Mutating a minibinder against a DUF982 protein

The target, a DUF982 domain-containing protein from Pseudaminobacter manganicus: MNRLQFFSSVRVSRGSGHPVEDIENVAEALAFLREWPVGRRGPVYRCAFNCCSAAMAMQMTAEEARKSFTGFARITGLLVDSGTPPLPVGREAKPGTLAH

The starting binder, 92 residues long: SAEESLEEIRELLEELAEKGKTKPPVKIEDVFKVFIKLINKATELAKELGSRRLARILYKIIYKVLKKSLKNYDDEEEKEEFKIMFKEMVKD

A model of the two together, with the target as the first chain:
Amino acid sequence: MNRLQFFSSVRVSRGSGHPVEDIENVAEALAFLREWPVGRRGPVYRCAFNCCSAAMAMQMTAEEARKSFTGFARITGLLVDSGTPPLPVGREAKPGTLAH
Amino acid sequence: SAEESLEEIRELLEELAEKGKTKPPVKIEDVFKVFIKLINKATELAKELGSRRLARILYKIIYKVLKKSLKNYDDEEEKEEFKIMFKEMVKD
């Protein structure tokens, strides 16, 4: 297994009209984070970015990075739980405006 | 070994507490990097020893230290975000 491979993918959706993405490794998580809007880069975003960057630099594990990215995805309303049936509507509100 | 893992967890708890007392405060995400390492190591140790009870005990201790460290920060919205992040992590 690649050192930067996640043990399980993190499934995310950018919203209605976008396909579900499987984020399978640290490099894919960083690519996703680099596309995240600058005005929405709060402390949980910064934590996920820092952990993924540290994993690329061999200073944290890929699993630690996966946990940080999953937390970011949950908070921003992107997370699609693999153990839960897909919701065709539901929680596709804009990031940062989801009810908690 | 379990002994080495417990010592690492203890050292990280001390680091979490010390980062929560810094003046000026370190960036809040730096506090959470230590927290993420703690959760991961506690989870790995509990799996290695086959003890869900150990996991729950360690998560409670880690969360107590985190809450105390977050008292150094005033932004309640940011703190709520990290509370949600904690809940997500302990599900694993």
């Amino acid at each position: 297994m690649n050192r930067l491979q996640f043990f399980s993918s993190v499934r995310v959706s950018r919203g209605s009209g976008h396909p579900v993405e499987d984020i399978e490794n640290v490099a894919e998580a960083l690519a996703f984070l680099r596309e995240w809007p600058v005005g929405r880069r709060g402390p949980v975003y910064r934590c996920a970015f820092n952990c993924c960057s540290a994993a690329m630099a061999m200073q944290m594990t890929a699993e630690e990075a996966r946990k940080s990215f999953t937390g970011f995805a949950r908070i921003t309303g992107l997370l699609v739980d693999s153990g839960t049936p897909p919701l065709p509507v539901g929680r596709e509100a804009k990031p940062g405006t989801l009810a908690h | 070994s379990a002994e080495e893992s417990l010592e690492e967890i203890r050292e990280l708890l001390e680091e979490l507490a010390e980062k929560g007392k810094t003046k000026p405060p370190v960036k809040i995400e730096d506090v959470f990097k230590v927290f993420i390492k703690l959760i991961n190591k506690a989870t790995e140790l509990a799996k290695e020893l086959g003890s869900r009870r150990l996991a729950r005990i360690l998560y409670k201790i880690i969360y107590k230290v985190l809450k105390k460290s977050l008292k150094n920060y005033d932004d309640e919205e940011e703190k709520e975000e990290f509370k949600i992040m904690f809940k997500e992590m302990v599900k694993d």

The target site is mostly helical, running from Pro43 to Ala54 and from Glu63 to Ile75, with Met60, Thr61 and Leu79 in loops. The binder meets it with helices 2 and 4. Nothing here is measured: all structures and effects on binding come from a model. Each round mutates the parent sequence, the best design so far, which changes only when a mutation is kept.

Binder Asn40, in helix 2, rests against target Glu64. What does N40D do?

Prediction: It is expected to hurt. The model cannot place this variant reliably, but a new negative charge beside Glu64 is a plausible cause.

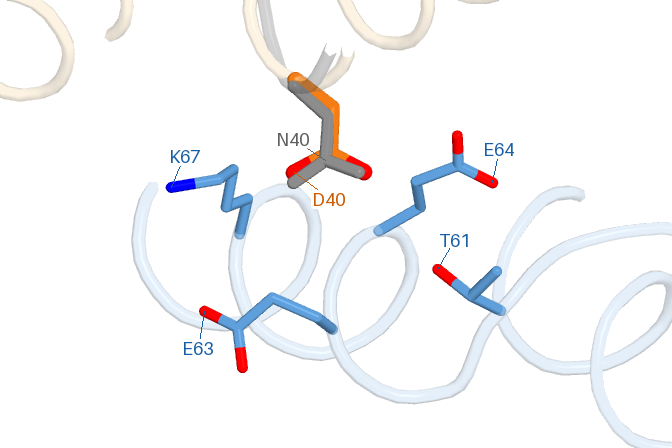
N40D overlaid on the parent pose near target Glu63, Glu64 and Lys67, with the old side chain gray, the new one orange and target residues blue. Here and below, any dashes link polar atoms that lie close in one sampled model; the discussion ignores those that don't recur across predictions.

Binder Ile36, in helix 2, touches target Glu64 and Ser68. How does I36L fare?

Prediction: It underperforms in silico, and its placement is uncertain. Leucine is equally large and hydrophobic, so the position of the branch may matter.

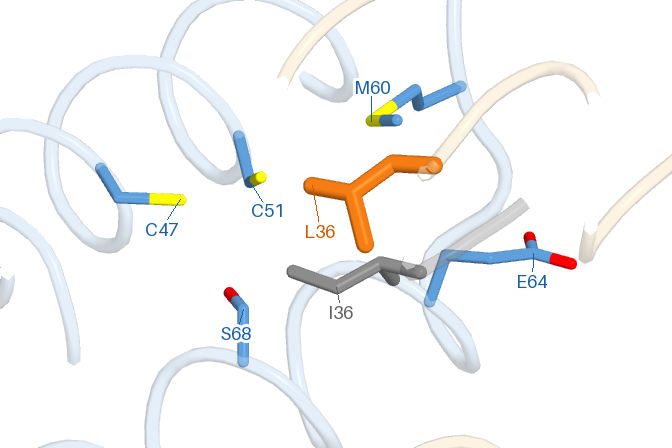
I36L with target Met60, Glu64 and Ser68.

Binder Glu29, in helix 2, touches target Cys47 and forms a salt bridge with Arg46. What follows from E29A?

Prediction: The calculation disfavors it. No dependable pose emerges, but alanine cannot pair with arginine, which probably contributes.

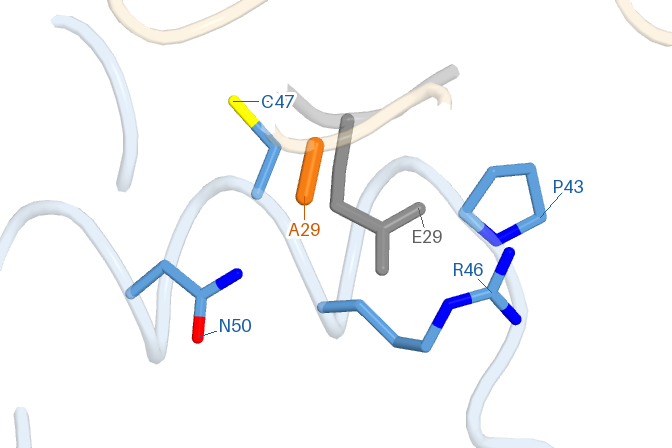
E29A overlaid on the parent pose, with target Arg46 and Cys47.

Binder Phe82, in helix 4, lies against target Pro43 and Val44. What about F82H?

Prediction: The variant is inferior by the score, with no trustworthy pose. A smaller, more polar ring may suit this nonpolar patch less well.

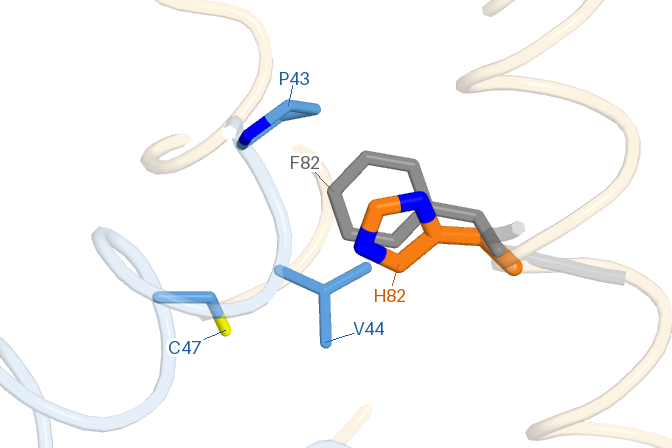
F82H overlaid on the parent pose, with target Pro43, Val44 and Cys47.

Binder Glu78, in helix 4, touches target Pro43. What is the effect of E78R?

Prediction: Reversing the charge is expected to hurt. The model is unsure where the variant sits, and the original proline contact offers no clear explanation.

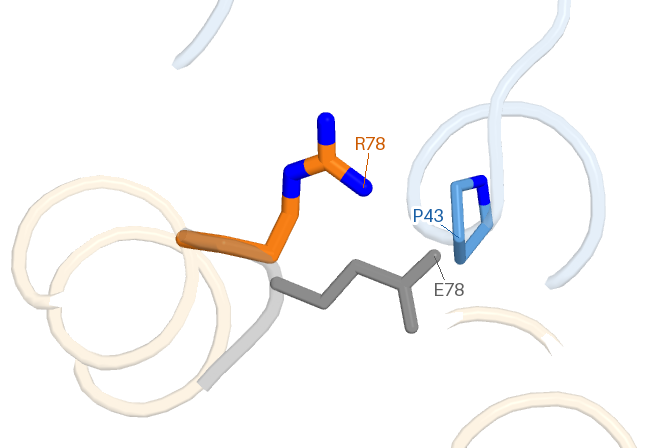
E78R with target Pro43.

Binder Met89, in helix 4, leans on target Lys67. How does M89V compare?

Prediction: It outperforms the parent sequence by a wide margin in silico and is kept. Val89 still meets Lys67, while binder Lys33 gains target Cys51 and binder Met85 loses target Val44. A compact side chain may let the helices settle better, though these contacts hardly explain so large a gain.

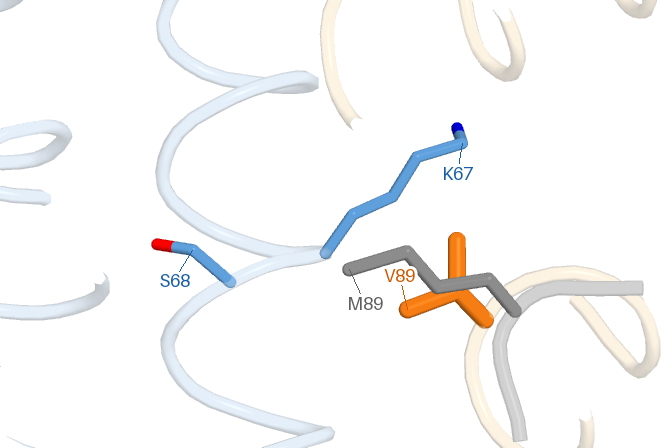
M89V with target Lys67 and Ser68.

Binder Asn40 now touches target Glu64 and hydrogen-bonds to Lys67. What does N40D do in this setting?

Prediction: It is strongly disfavored by the calculation. Asp40 forms a salt bridge with Lys67 but also sits against Glu64, and that repulsion seems to outweigh the new pairing.

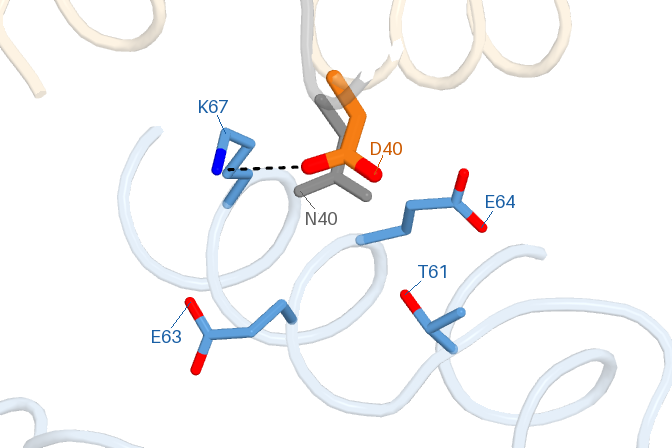
N40D with target Glu63, Glu64 and Lys67.

Binder Glu29 still contacts target Arg46 and Cys47. How does E29L fare?

Prediction: It is far inferior by the score, and the model finds no reliable placement. Hydrophobic bulk apparently cannot replace the salt bridge to Arg46.

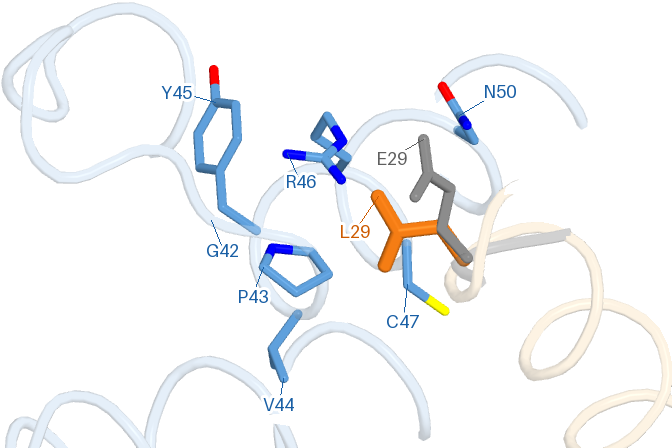
E29L overlaid on the parent pose, with target Arg46, Cys47 and Asn50.

What happens with E29P, at the same binder position facing target Arg46 and Cys47?

Prediction: It is expected to hurt badly, and the pose is uncertain. Proline removes the charge and may also distort helix 2, since it lacks a backbone amide hydrogen.

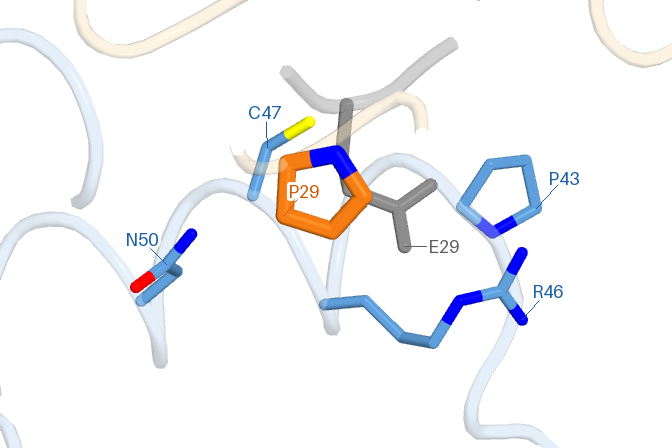
E29P with target Pro43, Arg46 and Cys47.

In the current parent sequence, binder Phe82 has no consistent target contact. What does F82I bring?

Prediction: It underperforms in silico. Ile82 only grazes target Pro43 and Cys47. Binder Glu29 and Asp30 gain hydrogen bonds to target Asn50, but binder Ile28, Glu81 and Glu88 lose target Pro43, Ile75 and Thr70, respectively. As with histidine, losing the phenyl ring may unsettle the fit.

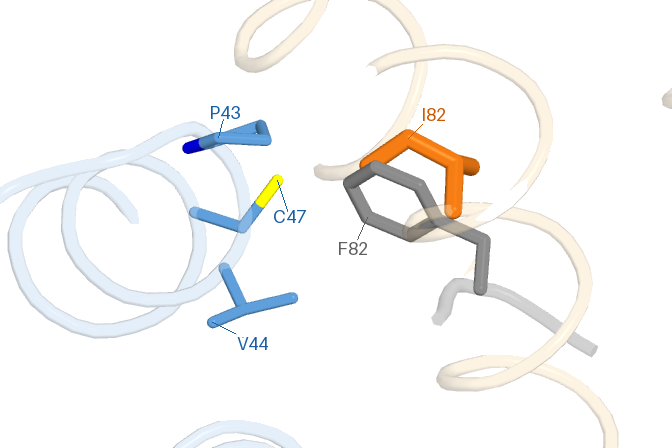
F82I with target Pro43, Val44 and Cys47.

Binder Lys33, in helix 2, touches target Cys51 and Met60. What is the effect of K33M?

Prediction: The calculation favors it, and it joins M89V in the parent sequence. Met33 lies against target Asn50 and Cys51. A long, neutral side chain probably suits this uncharged patch better than lysine does.

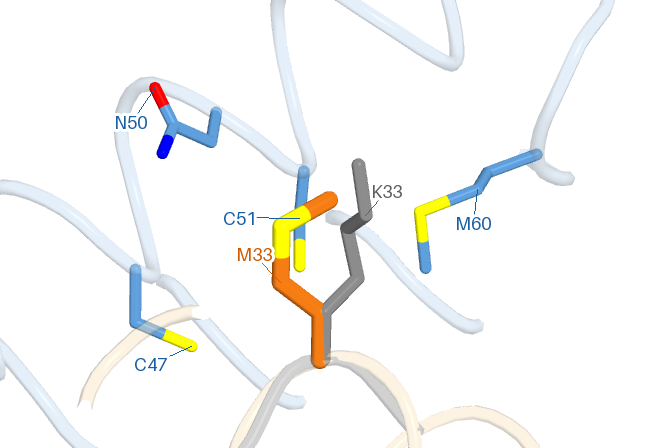
K33M with target Asn50, Cys51 and Met60.

With Met33 in place, binder Asn40 still touches target Glu64 and hydrogen-bonds to Lys67. How does N40D compare here?

Prediction: It is inferior by the score. The binder adopts a different pose, in which Asp40 pairs with target Arg74. This fits the idea that an acid is unwelcome beside Glu64.

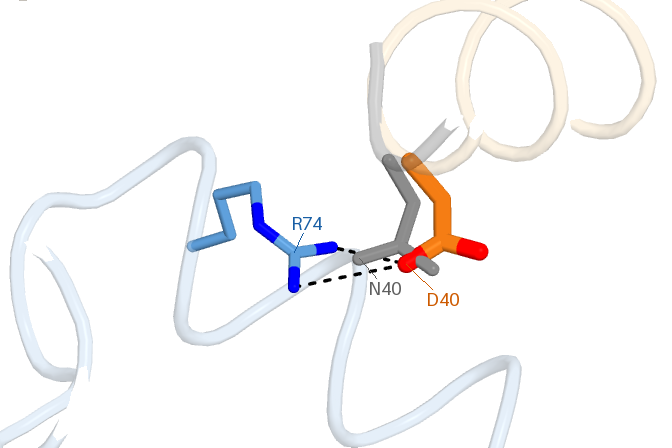
N40D with target Arg74, the parent binder overlaid on the variant's pose.

Binder Ile84, in helix 4, lies against target Ile75. What follows from I84A?

Prediction: It is expected to hurt. The pose changes, and Ala84 has no lasting target contact. A methyl group is probably too short to preserve the hydrophobic contact with Ile75.

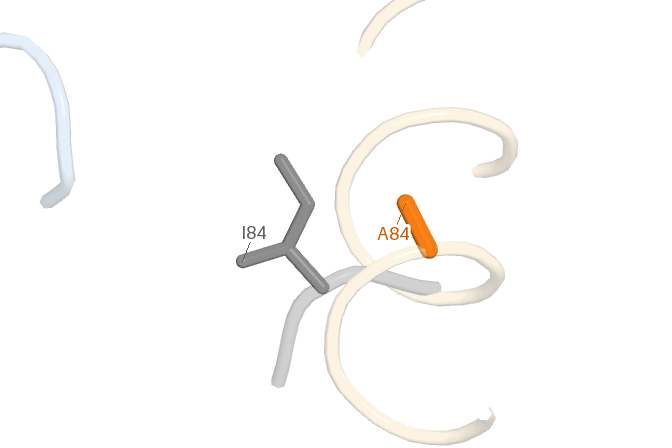
I84A, with the parent binder overlaid on the variant's pose and no target residue close enough to draw.

Binder Glu29 retains its contact with target Cys47 and its salt bridge to Arg46. What about E29N?

Prediction: It underperforms severely in silico. Asn29 touches Arg46 but loses the salt bridge and Cys47, and new contacts from binder Met85 to target Val44 and Ile75 do not compensate. Every replacement tried here is neutral, which points to charge as the missing feature.

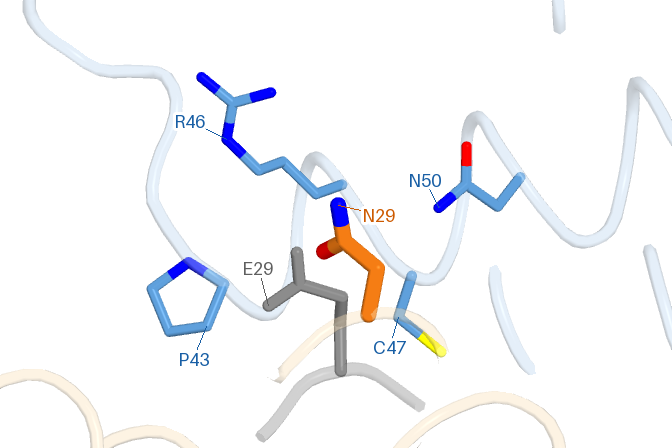
E29N with target Arg46, Cys47 and Asn50.

Binder Glu88, in helix 4, touches target Thr70 and forms a salt bridge with Arg74. How does E88D fare?

Prediction: The calculation disfavors it. The binder sits differently, with Asp88 making no stable target contact. Aspartate keeps the charge but is a methylene shorter, so reach appears to matter.

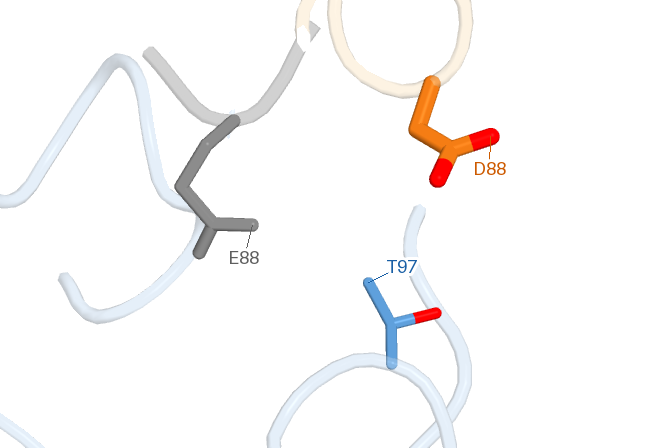
E88D with target Thr97, the parent binder overlaid on the variant's pose.

Binder Phe32, in helix 2, rests on target Cys47. What does F32G do?

Prediction: It is superior by the score and is carried forward with M89V and K33M. Gly32 merely brushes Cys47, but binder Phe82 and Met85 now reach that residue, and Met85 regains target Val44. Removing the ring may make room for helix 4, offsetting glycine's usual cost to helix stability.

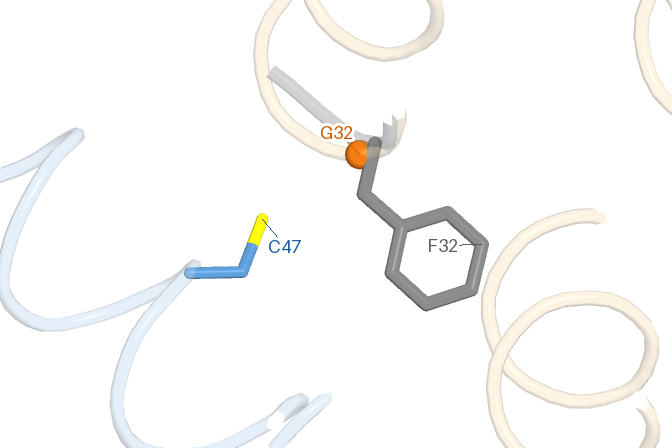
F32G with target Cys47.

Binder Asp92, in the loop at the chain's end, forms a salt bridge with target Arg66. What is the effect of D92Y?

Prediction: It is expected to hurt greatly. The variant cannot be placed with confidence, but losing the charge that pairs with Arg66 is a likely reason.

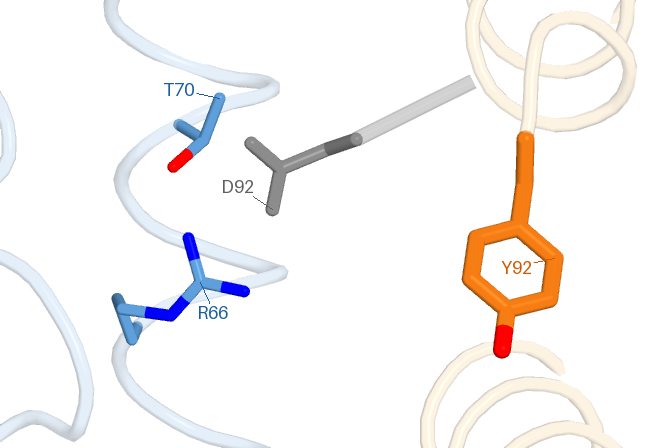
D92Y overlaid on the parent pose, with target Arg66 and Thr70.

The best design overall carries F32G+K33M+M89V. It is far superior to the start by the score, and the model is confident in its interface.

Its sequence: SAEESLEEIRELLEELAEKGKTKPPVKIEDVGMVFIKLINKATELAKELGSRRLARILYKIIYKVLKKSLKNYDDEEEKEEFKIMFKEVVKD

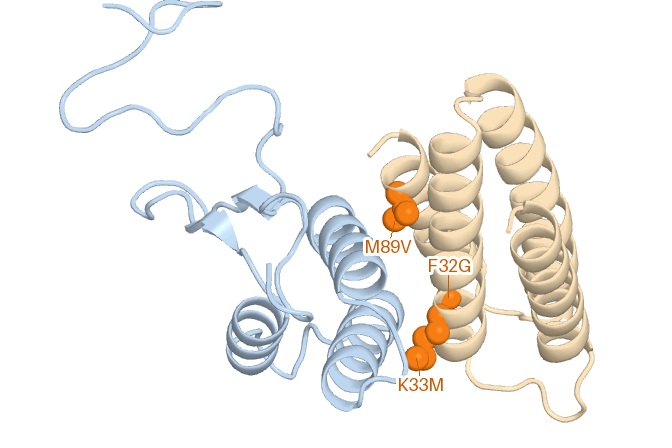
The final complex, with the target pale blue, the binder pale orange and the mutated side chains as orange spheres.

The predictions favor acidic binder residues opposite the target's arginines: Glu29 for Arg46, Glu88 for Arg74 and Asp92 for Arg66. They disfavor neutral replacements at 29, a shorter acid at 88 and tyrosine at 92. Binder position 40 does better as neutral Asn, which hydrogen-bonds to target Lys67 without bringing a negative charge to Glu64.

Elsewhere the predictions favor nonpolar side chains of the right shape. Binder Met33 covers target Asn50 and Cys51, Ile36 lies along Glu64, Lys67 and Ser68, Phe82 meets Pro43, Val44 and Cys47, and Ile84 meets Ile75. Binder Met85 spans target Val44, Cys47, Ser68 and Gly71, although no mutation tests it. Leucine at 36, histidine or isoleucine at 82, alanine at 84 and arginine in place of Glu78 are all disfavored. More bulk is not always preferred: the calculation favors valine over methionine at binder position 89, beside target Lys67, and glycine over phenylalanine at 32, where the freed space seems to let helix 4 reach target Cys47.